# Mutating a nanobody against a Micromonospora SH3 domain-containing protein

The site on this SH3 domain-containing protein from Micromonospora poses a mixed chemical problem. Aromatic and aliphatic side chains offer surface to bury, but they lie among acidic residues and loop backbone groups that need polar partners once water is displaced. The binder, a 124-residue nanobody, has to accommodate both. Every structure and every effect on binding described here is predicted by computation, not measured.

Target sequence, possibly one domain of the protein: MLSLTAAPAHASWHAANVGGSGVNVRDCYHPTNPPWPGTSCRLQATLAPGTAVHVVCQYVGELVNGDTIWDYIVYPGGEGYAADYYLDTHTTWYRMPWVDECDY

Starting nanobody: EVQLVESGGGLVRAGGSLRLSCAASLRSPDFSILYMGWFRQDPGKEREFVAAIDMSSGSTSYPDSVKGRFTISKDNARNAVYLQMNNLKPEDTAVYYCAVQAINLRSGRTYAYWGQGTQVTVSS

Predicted complex (target, then binder):
Amino acid sequence: MLSLTAAPAHASWHAANVGGSGVNVRDCYHPTNPPWPGTSCRLQATLAPGTAVHVVCQYVGELVNGDTIWDYIVYPGGEGYAADYYLDTHTTWYRMPWVDECDY
Amino acid sequence: EVQLVESGGGLVRAGGSLRLSCAASLRSPDFSILYMGWFRQDPGKEREFVAAIDMSSGSTSYPDSVKGRFTISKDNARNAVYLQMNNLKPEDTAVYYCAVQAINLRSGRTYAYWGQGTQVTVSS
Repeated sequence: MLSLTAAPAHASWHAANVGGSGVNVRDCYHPTNPPWPGTSCRLQATLAPGTAVHVVCQYVGELVNGDTIWDYIVYPGGEGYAADYYLDTHTTWYRMPWVDECDY
Repeated sequence: EVQLVESGGGLVRAGGSLRLSCAASLRSPDFSILYMGWFRQDPGKEREFVAAIDMSSGSTSYPDSVKGRFTISKDNARNAVYLQMNNLKPEDTAVYYCAVQAINLRSGRTYAYWGQGTQVTVSS
């Protein structure tokens, strides 16, 4: 069972950093519960460049600058979906093999 | 569950043009294609993104290295995409791979499929 508050990062999670543009974190269950992650999901937070996060799982979503991947991330103030393009994962089309696919 | 057929590569002089084609065959009605695109790779290097298209909306994406020279287009009836490559340069020499992202509509799982690759060689 994942713990989302104050707990150490889960062993299967991937550590990453927010890139130089920052990143929007989104709640994809409100208000419309879209069929995949994207910019229509409700904006929840904006993270500054360099913010450390952990990627819990990845899923295919809205195409953003050549990257089809969206990351479900955990950060000190919460969790949610972010466009993978804005993180330093260095992958764009396929899920990182060591990271789970989200149950979206 | 998805098979890809690539064509159109070859040898061309700098400044020339080539058109790559990729058609996807779905082996199950449960699968639908989300995105198609092209990547390229030199030996010993990581694959480089070249172009992608959302098969539903038609939205496209390109890196700066090919913008204005390469154009991706689609044919939904054939589940196919085409890459028009103009004003080719020696640095465009690479193996070009068709890429597909598909979804199994029953499970919601997504899958990436890659073609066998086609060589593009641009001579100076």

Numbering is sequential along each chain and follows no antibody scheme. In the starting model, binder Y35 in CDR1 lies against target W36, V60, L63, T68 and W93, and hydrogen-bonds to the backbone of target G61 and L63. Binder framework residues also meet target W93, while CDR3 reaches the acidic target residues E101 and D103. All mutations are in the binder, and each mutant is compared with the parent sequence, meaning the best design up to that point.

## L34→M

L34→M in CDR1 leaves predicted affinity about the same, and the parent sequence stays. Leucine contacts target W36 and V60, whereas the more flexible methionine keeps only W36. The lost V60 contact appears to cost little.

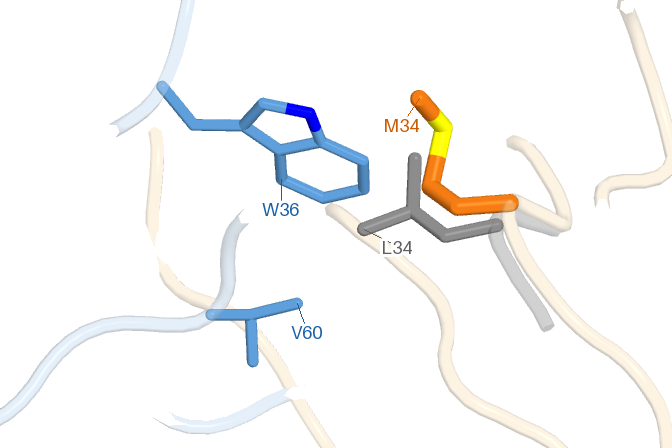
L34→M beside target W36 and V60, with the old side chain in gray, the new one in orange and target residues in blue. In every panel, a dashed line is a polar contact in that particular model; the description keeps to bonds found in a majority of the models.

## R109→K

With R109→K in CDR3, no real change in binding is expected, and arginine is retained. It forms salt bridges with target E101 and D103 and a hydrogen bond to the backbone of target C102. Lysine keeps only the D103 salt bridge, so a positive charge may matter more here than arginine's full network.

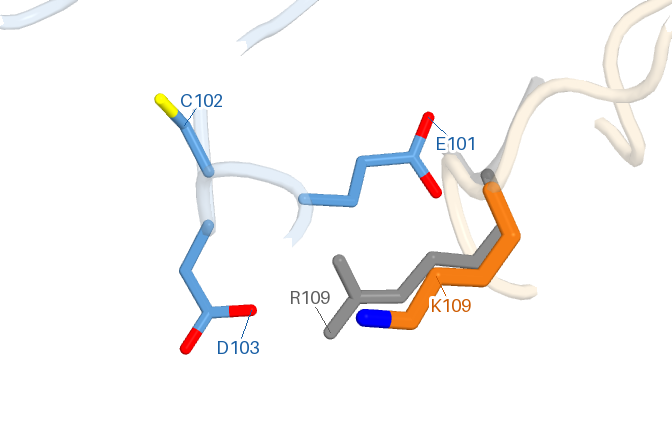
R109→K with target E101, C102 and D103.

## L34→S

L34→S is predicted to be roughly neutral and is not adopted. Like methionine, serine stays against target W36 and gives up target V60. That a small polar residue serves about as well suggests this CDR1 position does not depend on hydrophobic bulk.

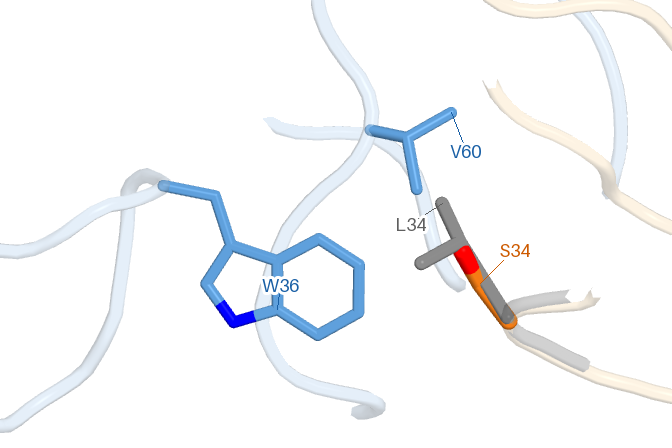
L34→S with target W36 and V60.

## Y35→L, M36→S, I103→F and G108→E

Together, Y35→L, M36→S, I103→F and G108→E are predicted to diminish binding sharply, and the mutant is discarded. No reliable bound arrangement emerges, so its contacts cannot be read. In the parent sequence, binder M36 and I103 only graze target W93 and Y59, respectively, and binder G108 hydrogen-bonds to Y59 through its backbone. Losing binder Y35 is a plausible cause, since leucine has neither its broad ring nor its hydroxyl. Glutamate also adds negative charge near an acidic surface, however, and no single mutation can be blamed.

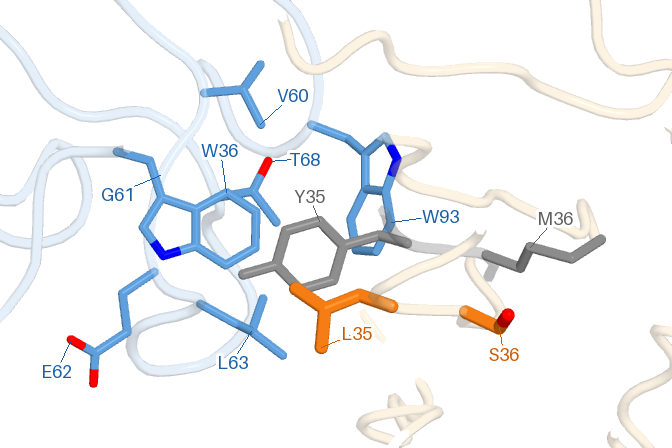
Y35→L and M36→S with target W36, V60, G61, E62, L63, T68 and W93.

## G108→R

Predicted affinity is higher with G108→R, and this mutant becomes the parent sequence. The CDR3 residue keeps its backbone hydrogen bond to target Y59 and gains a hydrogen bond to the backbone of target P35. Arginine's long side chain can donate to a carbonyl that glycine cannot reach, which probably explains the gain. Its charge may also suit the acidic target.

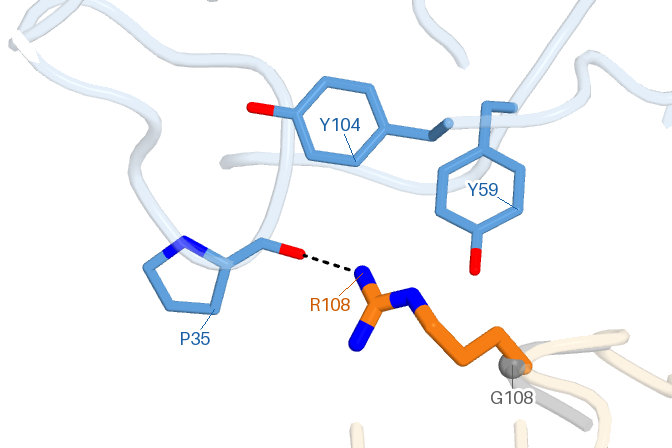
G108→R with target P35, Y59 and Y104.

## Y35→I, R109→H, T110→V and A112→W

The combination of Y35→I, R109→H, T110→V and A112→W is expected to hurt badly and is dropped. The model cannot place this mutant on the target with confidence. Isoleucine removes the ring and hydroxyl of binder Y35, mostly neutral histidine is a poor salt-bridge partner for target E101, and valine lacks the hydroxyl that threonine offers to E101. Tryptophan adds considerable bulk where alanine meets target Y94. Both mutants that replace Y35 lose a defined binding mode, which points to that tyrosine without isolating it.

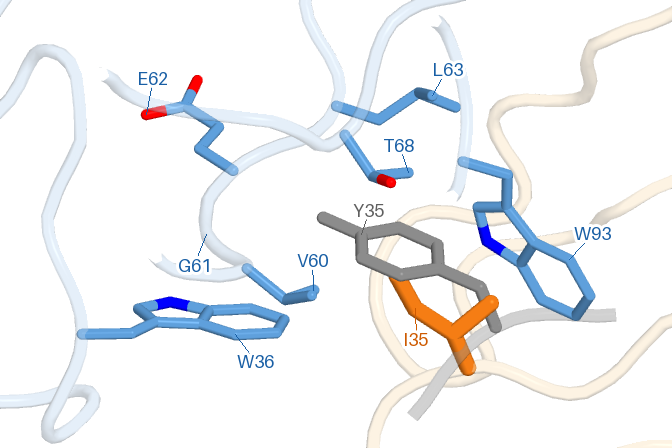
Y35→I with target W36, V60, G61, E62, L63, T68 and W93.

## I103→N

I103→N in CDR3 lowers predicted affinity, so isoleucine stays. It only brushes target Y59, and asparagine makes no lasting contact with the target. A backbone hydrogen bond from binder V100 to target W93 also disappears. The small direct contact hardly explains the result, and isoleucine may instead help to hold the loop in shape.

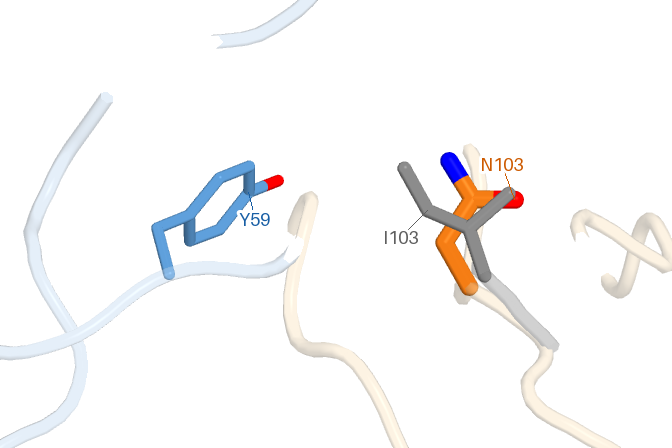
I103→N with target Y59.

## T110→L

T110→L is predicted to diminish binding and is not kept. Both residues lie against target Y59 and V60 and form a backbone hydrogen bond to target E101. Threonine also hydrogen-bonds to E101 through its side chain, whereas leucine merely presses against it. Placing hydrocarbon where a carboxylate had a hydroxyl partner is the likely cost at this CDR3 position.

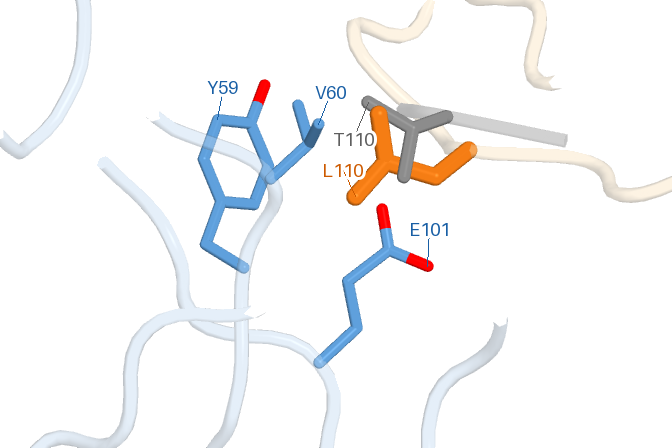
T110→L with target Y59, V60 and E101.

## A112→L

A112→L in CDR3 is predicted to boost binding and joins R108 in the parent sequence. Alanine contacts only target Y94, while leucine spans target W93 and Y94. Covering these neighboring aromatic residues with a larger nonpolar side chain apparently outweighs the loss of the binder V100 backbone hydrogen bond and the binder W114 contact, both with W93.

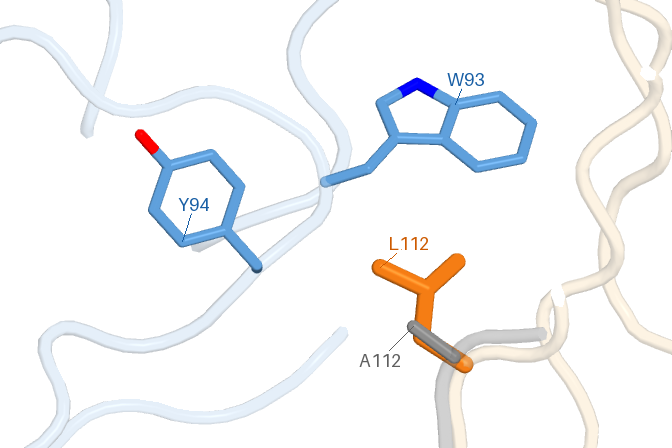
A112→L with target W93 and Y94.

## S59→T, A102→T, R108→G and L112→N

For the mutant carrying S59→T, A102→T, R108→G and L112→N, predicted affinity is lower, and the parent sequence stands. Glycine loses the hydrogen bond and close contact that arginine now makes with target P35. Asparagine keeps target Y94 but releases target W93, which binder W114 meets again. Binder position 59 still just skims target L63, and position 102 stays clear of the target. The losses at 108 and 112 are the likeliest causes, though their shares are unknown.

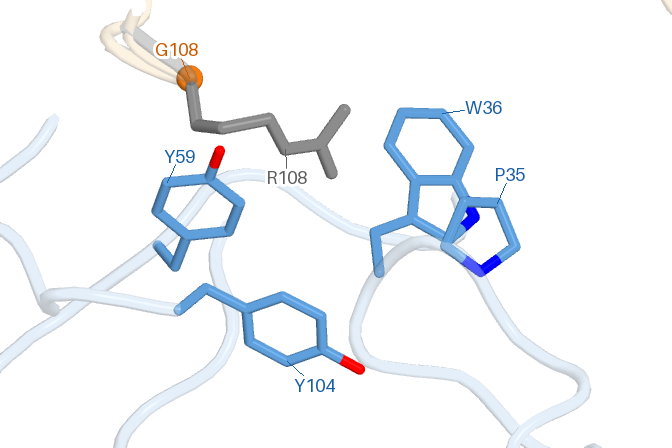
R108→G with target P35, W36, Y59 and Y104.

## L34→G, D54→E, R109→K and L112→M

Introducing L34→G, D54→E, R109→K and L112→M is expected to hurt, and none is carried forward. Glycine loses target V60 and only grazes target W36, which binder E54 now contacts more fully than aspartate does. Methionine preserves the contacts with target W93 and Y94. Lysine, tolerated alone in the starting design, here forms neither of arginine's salt bridges to target E101 and D103. Elsewhere, binder I103 gains target W36 and V60, and binder A52 loses target L63. The missing salt bridges may contribute, but the effects cannot be separated.

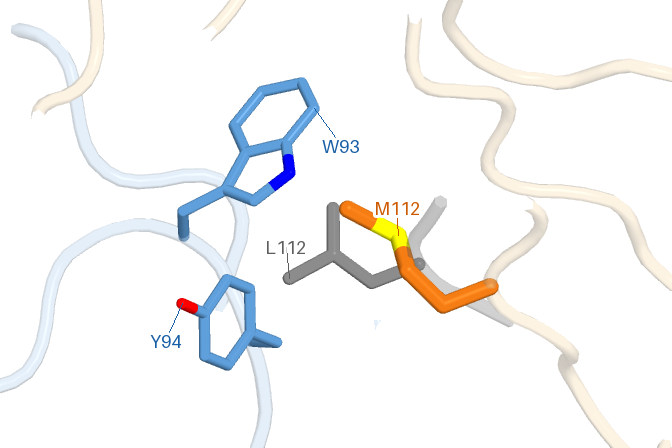
L112→M with target W93 and Y94.

## L34→I, S57→G, R108→G and L112→N

With L34→I, S57→G, R108→G and L112→N, predicted affinity is much lower, and the mutant is set aside. Glycine at 108 again gives up target P35. Asparagine trades leucine's nonpolar contact with target W93 for a hydrogen bond to its backbone, and binder W114 returns to W93. Binder I34 and Q101 both lack the parent's contacts with target V60, while position 57 makes no persistent contact. Reduced coverage of V60 could explain why this mutant fares worse than the earlier one with G108 and N112, but that is uncertain.

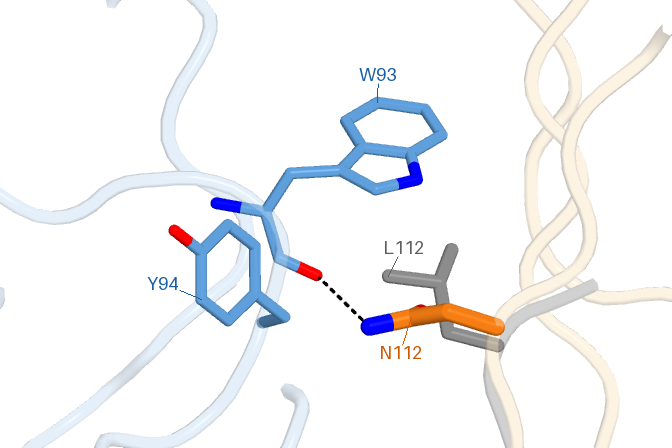
L112→N with target W93 and Y94.

## R108→G

On its own, R108→G is predicted to diminish binding, so arginine remains. The backbone hydrogen bond to target Y59 survives, but the hydrogen bond and close contact with target P35 vanish. This reversal isolates the arginine side chain and suggests that its removal accounts for at least part of the decline in both combinations containing R108→G.

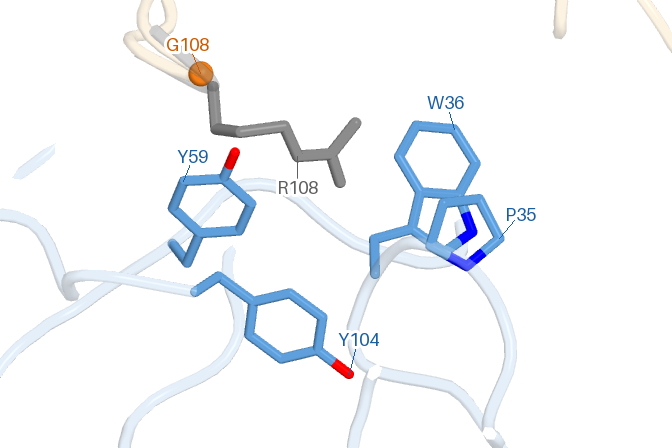
R108→G with target P35, W36, Y59 and Y104.

## A52→V, S56→N, S57→G and Y111→S

As a set, A52→V, S56→N, S57→G and Y111→S are expected to help, and all four enter the parent sequence. Only position 52, in CDR2, touches the target consistently, with valine meeting target L63 and W93 just as alanine does. Binder S61 loses its contact with L63. Valine may fill this hydrophobic space more snugly, or the other mutations may alter loop shape. The contacts do not explain the gain, and the credit belongs to the group.

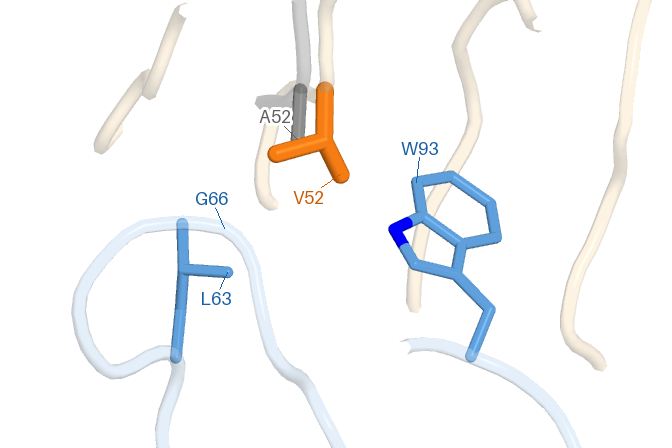
A52→V with target L63, G66 and W93.

## S28→D

S28→D makes no appreciable difference to predicted affinity and is not taken up. Neither residue at this CDR1 position engages the target, so the added negative charge is probably too distant to feel the acidic surface.

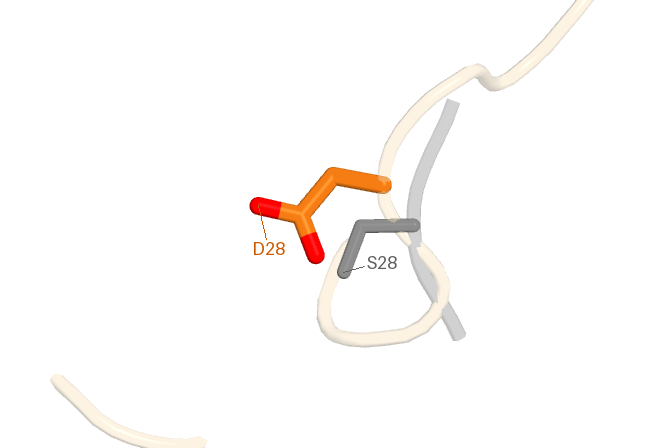
S28→D, with no target residue close enough to be drawn.

## Q101→R

Predicted affinity is lower after Q101→R in CDR3, and glutamine is kept. It rests against target V60 and hydrogen-bonds to target T68 and the backbone of target W93. Arginine loses those bonds and makes only glancing contact with target V60, W93, Y94 and R95. The compact neutral amide seems to fit where a longer cation does not, and repulsion from R95 may add to the penalty.

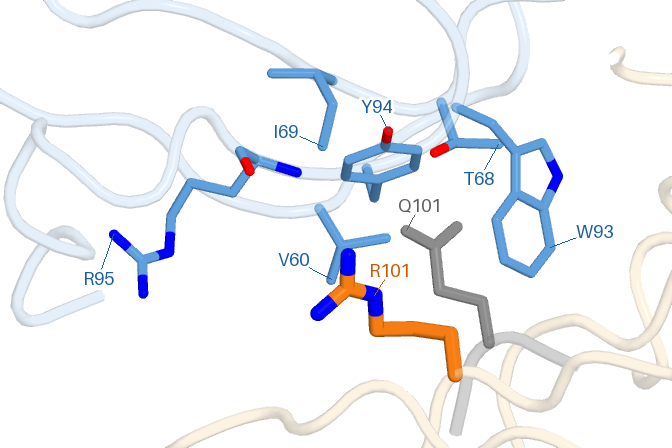
Q101→R with target V60, T68, I69, W93, Y94 and R95.

## F31→Y, V52→A, N56→S and S111→Y

Combining F31→Y, V52→A, N56→S and S111→Y is expected to hurt, and the parent sequence is unchanged. Alanine still meets target L63 and W93, and the other mutated positions have no stable contact. Binder F39 even gains target T92, and binder S61 regains target L63, so the contacts do not account for the decline. Because G57 remains, the result suggests that V52, N56 or S111 contributes to the earlier gain, although F31→Y clouds the comparison.

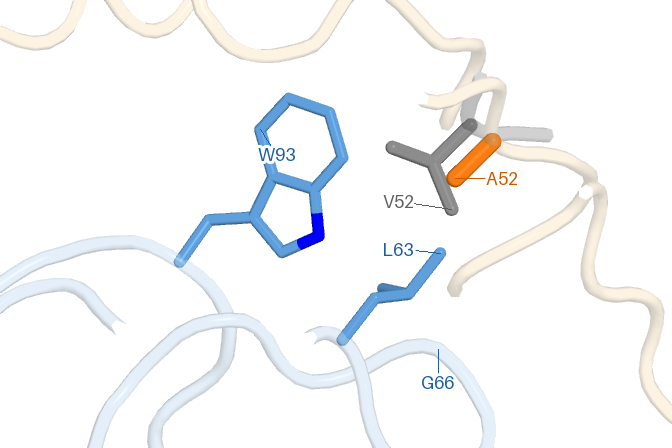
V52→A with target L63, G66 and W93.

## S59→T

S59→T in CDR2 leaves expected binding essentially unchanged, and serine stays. Both residues make only marginal contact with target L63, and the extra methyl group appears to find nothing useful. This also makes it an unlikely cause of the decline in the earlier combination that includes it.

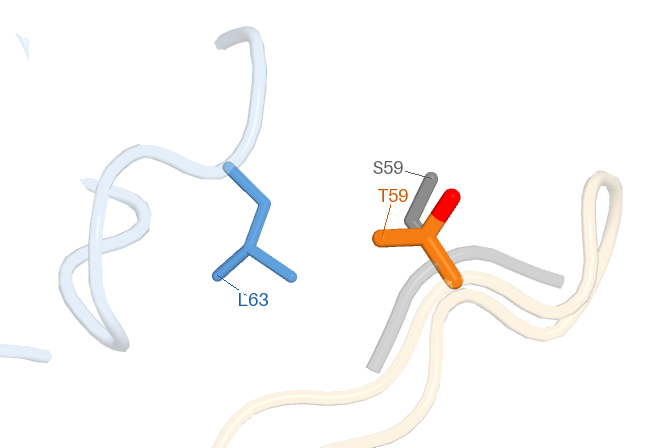
S59→T with target L63.

## The final design and what the target favors

The best design carries A52→V, S56→N, S57→G, G108→R, Y111→S and A112→L. Its predicted affinity is far higher than that of the starting nanobody, and its interface is modelled with confidence.

Final nanobody: EVQLVESGGGLVRAGGSLRLSCAASLRSPDFSILYMGWFRQDPGKEREFVAVIDMNGGSTSYPDSVKGRFTISKDNARNAVYLQMNNLKPEDTAVYYCAVQAINLRSRRTSLYWGQGTQVTVSS

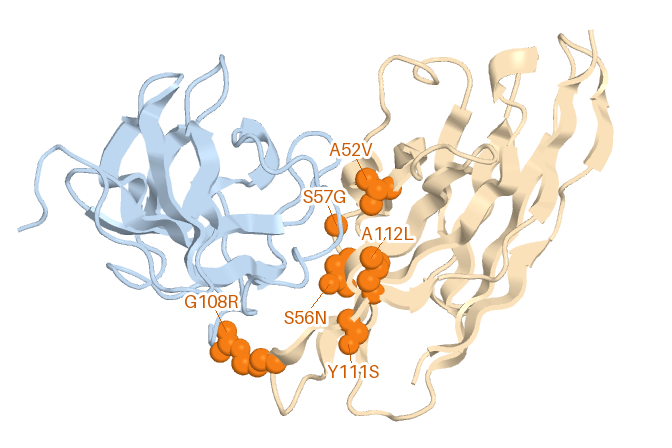
The whole final complex, with the target in pale blue, the binder in pale orange and side chains that differ from the start as orange spheres.

The predictions favor nonpolar coverage of target W93, supplied by binder Y35, F39, F49, V52, A99 and L112. Leucine at 112 is preferred to alanine and also covers target Y94, while valine at 52 is supported only as part of a group. Tyrosine at 35 combines broad contact with hydrogen bonds to the target backbone and appears worth preserving, although it is never mutated alone.

The favored polar residues are specific to their positions: glutamine at 101 for target T68 and the W93 backbone, threonine at 110 for target E101, and a cation at 109 for target E101 and D103. Arginine is preferred to glycine at 108, though its contact with target P35 is absent from the final model, leaving the reason uncertain.

Binder positions 28, 34 and 59 tolerate the single mutations tried. The predictions argue against asparagine in place of I103, leucine in place of T110, arginine in place of Q101 and, less conclusively, an aliphatic residue in place of Y35 or asparagine in place of L112. Overall, they favor hydrophobic bulk against the target's W93 and Y94 rings, with the hydrogen bonds around them left intact.